User: What surface does the binder cover on this two-component system response regulator from Nitrospirales?

Target: MNSNAENASESPSSGDSSDLPPPRILVVEDDAAAANVLSITLPKLGYVVAGTVSTGEAAIEHMKRERPDLAMMDIRLEGRMDGIKTAQIAQDQFDVPVVYMTAYTGTLAFQCVLGTDPRTQLSKPFTKRDIKAAIDLALSQAKLNNSNPPLAL

Starting binder: GYREDVERESRETVERIVEETERAAARGDLGELKEAIIAGAGAMVRLPSRFPTEGVPAELRREVEELYNEFSIELAARLMPIKAEAKRRAQ

Backbone model:
């Protein structure tokens, strides 16, 4: 009985992405035009848009209802919760990896302090290739971290 | 004026964040230190929203954006050794 629970389609099918559901991406962006562009672009890259929200609070409420595989996070959000705090909640409480989006060039200076991998940050303007590379890397790192958690501050 | 107000507020914000981070580090709790650093980074990122740009000439807006970048770089440079020393003490 126990061996049957490990059918080949579920057990360590680590390399076969064609059988896996596409990653579900939550877009956290207060610029409606930018959010719309991402909603059109992400499916073309092989992802599912889990939703689009414009505030950190709305992002957290979404994650409570339905955990996405990753959040794309505008670092500057309107409302009382900024994108950095929102991202930390997403990672710490919901285990949702984050790709930051920013026009704010000073964000690169925070990478060493916050411990973020700069390759998973998107500086506006960014291309479809940039988006795919950042998301795929962030998802891959999240899987490795769940297996071997990094030392954090 | 506008530029001087932004510069003054940015300086005050950087100094406050550094002080709060140093206090958190001195208490020896790495979790509190992490929260102080996150809060400080957030405060710097949100600082521009406290200075509306309606009616501000484009060249002045650009100068102010450069100031925000410069202060953000300074803040990160000042927080990094605080974090590093706190981690050494915790080990």
């Amino acid at each position: 009985m126990n061996s049957n629970a490990e059918n080949a389609s579920e057990s360590p099918s680590s390399g076969d992405s064609s059988d896996l559901p596409p990653p579900r991406i939550l877009v956290v962006e207060d610029d409606a035009a930018a959010a719309n562009v991402l909603s059109i672009t992400l499916p073309k890259l092989g992802y599912v848009v889990a939703g689009t929200v414009s505030t950190g609070e709305a992002a957290i409420e979404h994650m409570k209802r339905e955990r996405p595989d990753l959040a794309m996070m505008d670092i500057r959000l309107e409302g009382r919760m900024d994108g950095i705090k929102t991202a930390q909640i997403a990672q710490d409480q919901f285990d949702v990896p984050v790709v930051y989006m920013t026009a704010y060039t000073g964000t690169l200076a925070f990478q060493c302090v916050l411990g973020t991998d700069p390759r998973t940050q998107l500086s506006k303007p960014f291309t479809k290739r940039d988006i795919k590379a950042a998301i795929d890397l962030a998802l891959s790192q999240a899987k490795l971290n769940n297996s071997n958690p990094p030392l954090a501050l | 004026g506008y530029r001087e107000d932004v510069e003054r507020e940015s300086r005050e914000t950087v100094e406050r964040i550094v002080e709060e981070t140093e206090r958190a580090a001195a208490r020896g709790d790495l979790g509190e230190l992490k929260e102080a650093i996150i809060a400080g980074a957030g405060a710097m990122v949100r600082l521009p929203s406290r200075f509306p740009t309606e009616g501000v000439p484009a060249e002045l807006r650009r100068e102010v954006e450069e100031l925000y970048n410069e202060f953000s770089i300074e803040l990160a440079a000042r927080l990094m050794p605080i974090k590093a020393e706190a981690k050494r003490r915790a080990q």

Reply: The binder's second and third helices cover two helical stretches of the target, around I84 and F110, and the neighboring loops. Structures and outcomes here are all computed, so each change in binding is a prediction rather than a measurement.

User: Judge the variant with binder mutations S49->D and S72->A: does predicted binding drop?

Reply: No, it climbs. At the end of helix 2, S49 only grazes the target's R76, whereas D49 forms a salt bridge with it. In helix 3, A72 keeps serine's contacts with target G106 and F110 and adds T107. Charge pairing and a snugger nonpolar fit could each contribute. Both mutations carry forward.

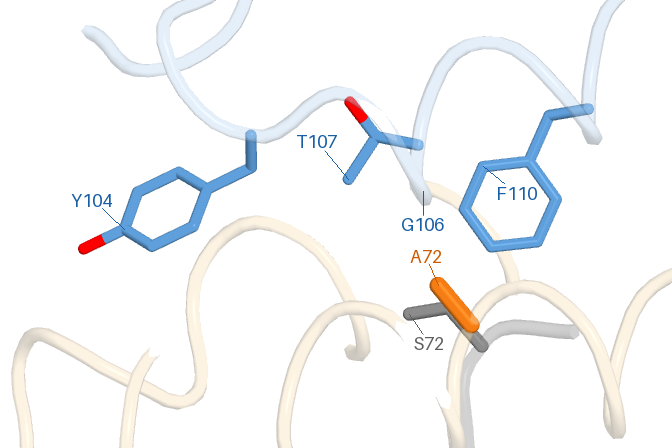
S72->A near target G106, T107 and F110, with the old side chain gray, the new one orange and target residues blue. In every panel, a dashed line is a polar contact in that particular model; the description keeps to bonds found in a majority of the models.

User: Is predicted binding impaired by E35->A with K83->Y?

Reply: Yes, severely, and the binder has no reliable placement. In the best design so far, E35 in helix 2 pairs with the target's K85, and K83 in helix 3 hydrogen-bonds to the backbone of target V113. Alanine cannot make that salt bridge, and tyrosine is a bulky substitute for lysine. Either might be responsible.

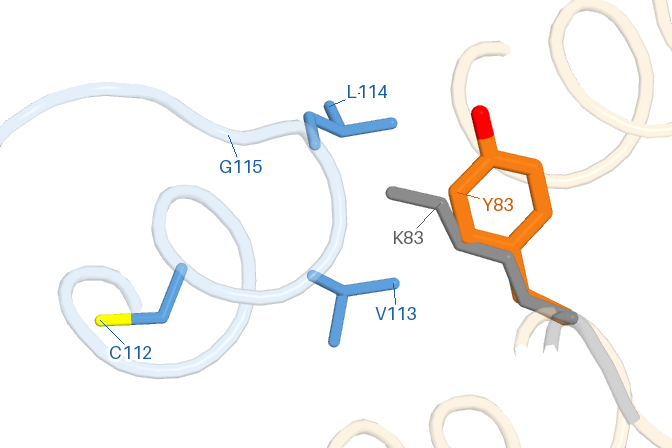
K83->Y beside target C112, V113, L114 and G115.

User: How is binding affected by I37->A?

Reply: Very negatively, by prediction. I37 in helix 2 rests against the target's V113, and with alanine the model cannot settle on a complex. Shortening the side chain probably leaves a gap in this hydrophobic contact.

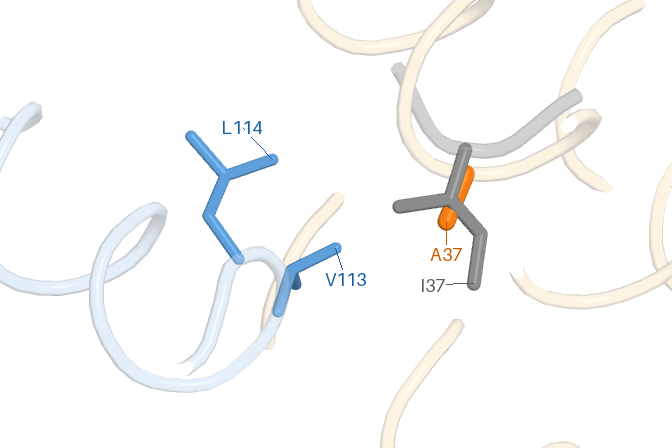
I37->A beside target V113 and L114.

User: Does R46->I tend to improve or spoil binding?

Reply: It is predicted to spoil it. From helix 2, R46 hydrogen-bonds to the target's loop backbone at G79 and R80 and lies against D82. Isoleucine merely brushes D82, and its side chain has no hydrogen-bond donors, which likely explains the loss.

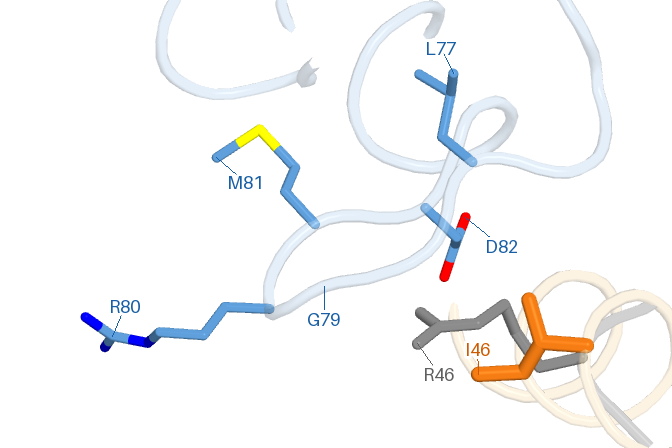
R46->I by the target loop from L77 to D82.

User: Tell me plainly whether I38->S with N69->Y helps or harms.

Reply: It harms predicted binding greatly, leaving no trustworthy arrangement of the chains. I38 in helix 2 normally lies against target K85 and Q88, while N69 in helix 3 hydrogen-bonds to the backbone of target G106. Serine gives up nonpolar surface and tyrosine may crowd that backbone, but their effects cannot be separated.

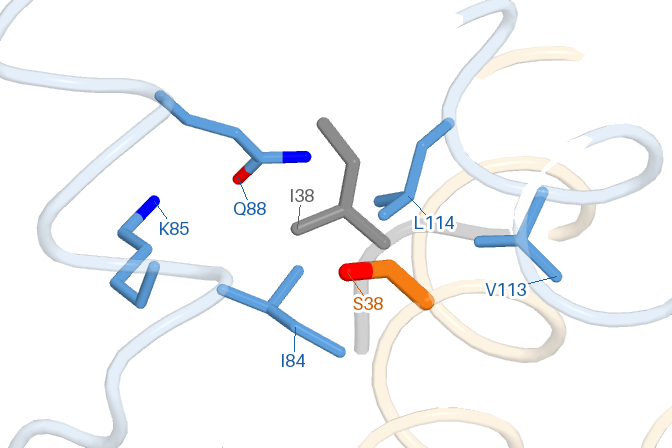
I38->S near target I84, K85, Q88, V113 and L114.

User: Does M44->F leave binding better or worse than in the best design so far?

Reply: Better, the model predicts. Both side chains reach from helix 2 to the target's F110, and an aromatic ring may fit against it better than flexible methionine does. The binder's R46 also gains a hydrogen bond to the backbone of target L77. F44 carries forward.

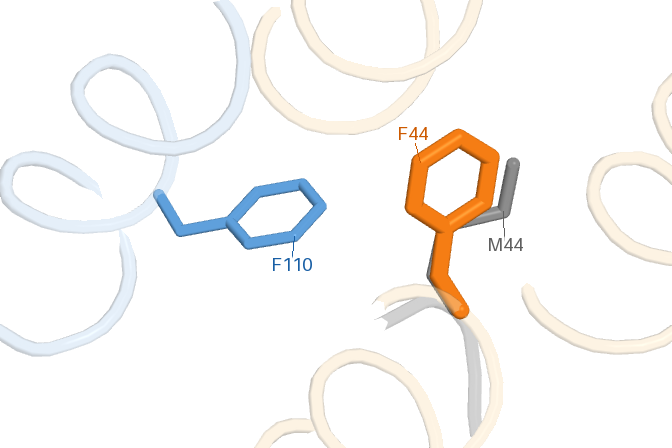
M44->F beside target F110.

User: Judge E35->S with N69->M: does binding drop?

Reply: Yes, predicted binding drops steeply, and the binder's position becomes uncertain. Serine lacks the charge that pairs E35 with target K85, and methionine cannot reproduce N69's hydrogen bond to target G106. Both positions have now changed in two unfavorable variants, though never alone.

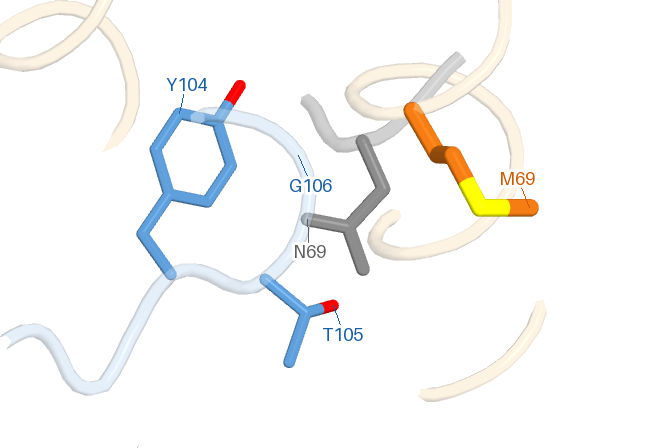
N69->M near target Y104, T105 and G106.

User: Is binding impaired by F44->Y with P48->Q?

Reply: Yes, heavily impaired in the prediction. Y44 only skims target F110, while Q48 keeps proline's contact with target Y104. The binder's V45 loses target I84, and R46 trades backbone hydrogen bonds to L77 and G79 for a salt bridge with D82. Replacing the rigid proline could shift the end of helix 2, although the added hydroxyl might also matter.

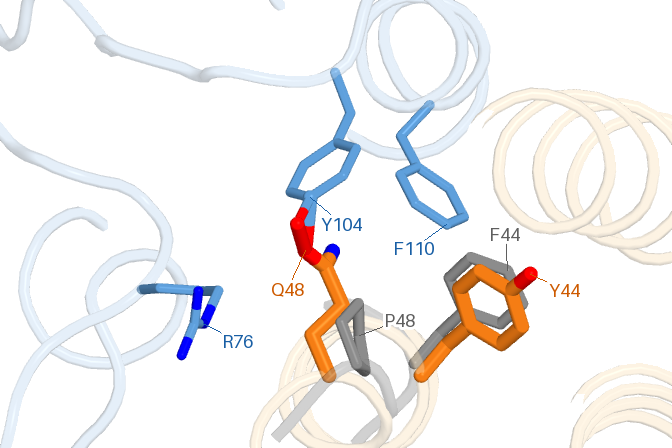
P48->Q and F44->Y near target R76, Y104 and F110.

User: How is binding affected by V45->A with I73->F?

Reply: The predicted effect is strongly negative, with no dependable complex. V45 in helix 2 nestles among target I75, I84 and F110, whereas I73 in helix 3 just grazes G106 and A109. Alanine may leave a cavity, or phenylalanine may need more room than it has.

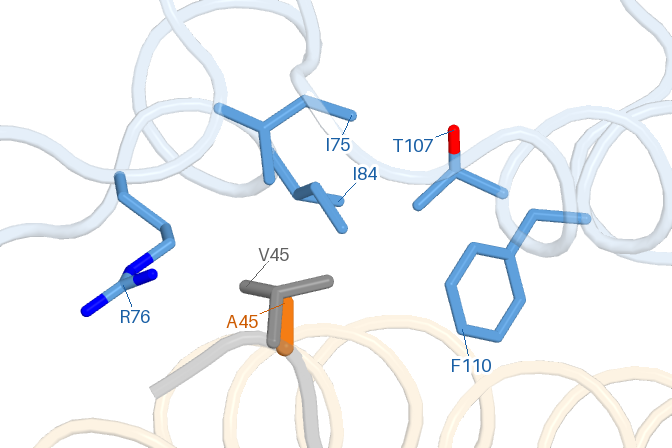
V45->A among target I75, R76, I84, T107 and F110.

User: Would G42->L tend to improve or spoil binding?

Reply: It is expected to spoil it badly. G42 in helix 2 makes only slight contact with target D82 and I84, yet with leucine the model finds no convincing fit. The helix probably passes too close to the target here to admit a large side chain.

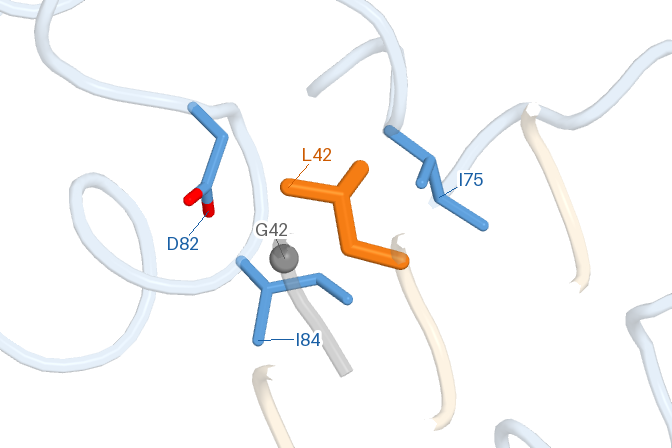
G42->L near target I75, D82 and I84.

User: Plainly, does V45->L with A76->I help or harm?

Reply: It harms computed binding severely, and the docking becomes unreliable. V45 already reaches target I75, I84 and F110, and A76 in helix 3 sits against A109 and F110. Both replacements stay hydrophobic but add bulk, so crowding at either site is plausible.

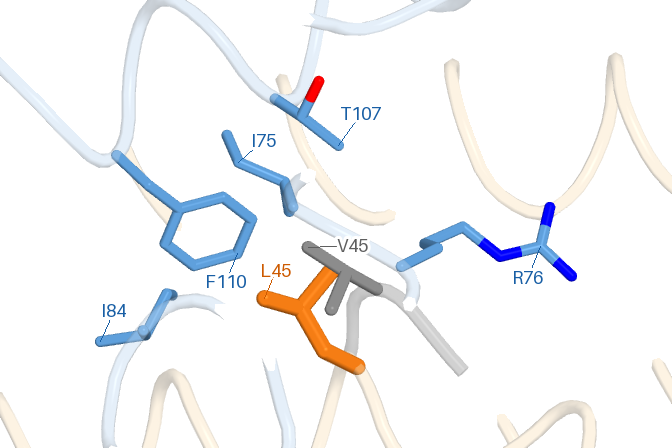
V45->L among target I75, R76, I84, T107 and F110.

User: Does E65->L leave binding better or worse than in the best design so far?

Reply: Worse, as modelled. Glutamate and leucine both reach from helix 3 to target Y104, while the binder's R46 loses its hydrogen bond to target L77. The local contacts do not explain the decline.

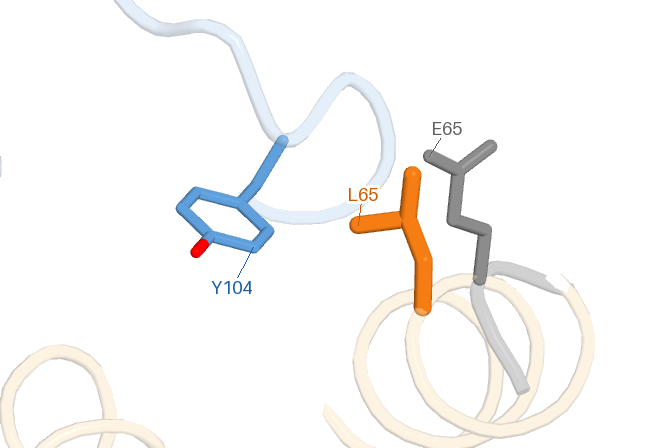
E65->L beside target Y104.

User: Judge A41->L with F44->Y: does binding drop?

Reply: No, predicted binding climbs sharply. In helix 2, L41 keeps alanine's contacts with target I84 and F110 and extends to L114, plausibly filling spare hydrophobic space. Y44 stays against F110. The binder's D49 also settles against target R76, and N69 gains a hydrogen bond to T105.

Neither mutation is isolated, but Y44 is evidently tolerated here, unlike in the variant with Q48. Both carry forward.

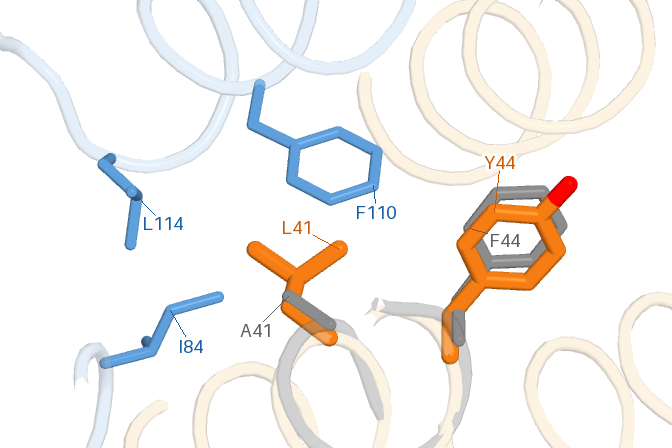
A41->L and F44->Y near target I84, F110 and L114.

User: Is binding impaired by A72->V with M80->I?

Reply: Yes, the predicted loss is large. V72 keeps target G106 and F110 but loses T107, and I80, further along helix 3, keeps V113 but loses C112. The binder's Y44 also parts from F110, R46 loses its bond to L77, and D49 sits less snugly against R76. Either side chain, branched close to the backbone, might push the binder out of position.

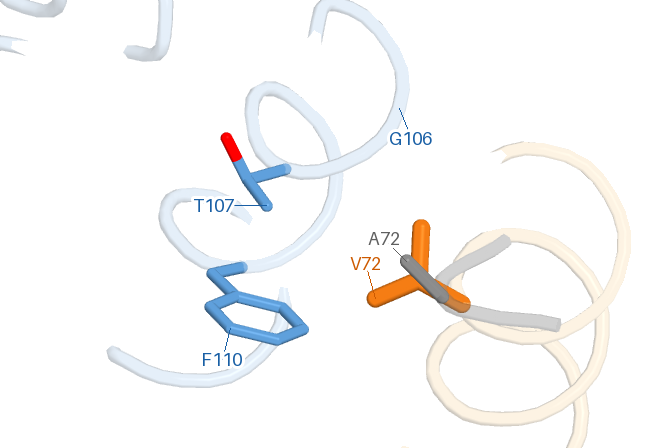
A72->V near target G106, T107 and F110.

User: How is binding affected by L41->Y with K87->A?

Reply: Very negatively, according to the model. Y41 retains target F110 but loses I84 and L114, suggesting that its ring fits poorly where leucine sits. In helix 3, A87 lacks lysine's contact with the target's terminal L153. The binder's L30 and K34 also lose L153 and Y44 loses F110, though I37 gains L114. Either mutation could contribute.

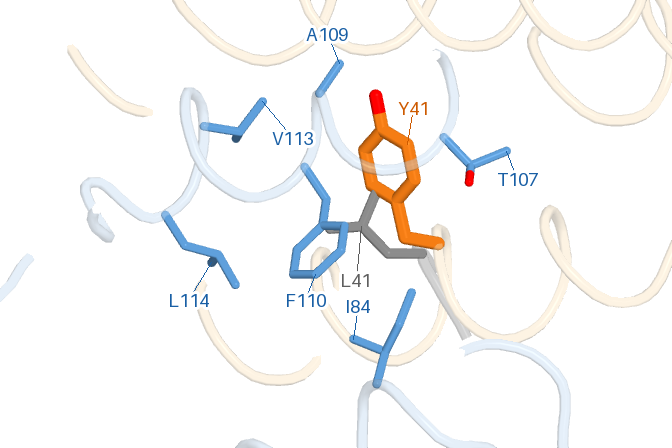
L41->Y near target I84, F110, V113 and L114.

User: Which design is best overall?

Reply: The one carrying A41->L, M44->Y, S49->D and S72->A. It is predicted to bind far better than the starting design, with a confidently modelled interface.

Final binder: GYREDVERESRETVERIVEETERAAARGDLGELKEAIIAGLGAYVRLPDRFPTEGVPAELRREVEELYNEFAIELAARLMPIKAEAKRRAQ

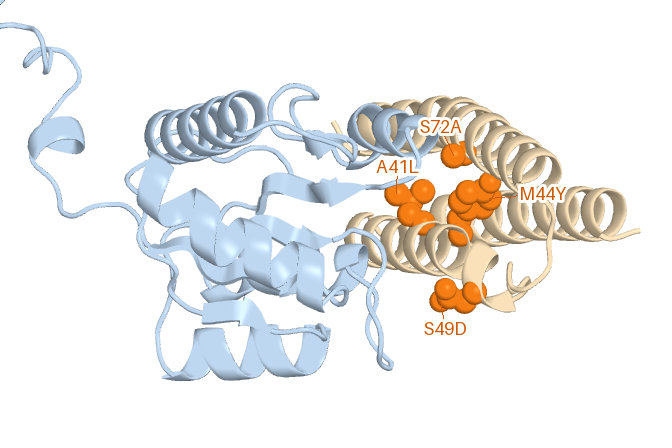
The final complex, with the target pale blue, the binder pale orange and side chains that differ from the start as orange spheres.

User: What does this target want from a binder?

Reply: The predictions favor a closely fitted hydrophobic center over target I84, F110, V113 and L114. On the binder, that means isoleucine at 37 and 38, leucine at 41, an aromatic ring at 44, valine at 45 and methionine at 80, with small residues at 42, 72 and 76.

Around that center, they favor polar partners: R46 for the target's loop backbone, D49 for R76, E35 for K85, N69 for T105 and G106, and K83 for the V113 backbone.

The clearest things to avoid are alanine at 37, bulk at 42, and aliphatic replacements for R46 or E65. Apart from those positions and 44, the preferences rest on paired mutations and are less certain, including the caution against replacing P48 or putting tyrosine at 41.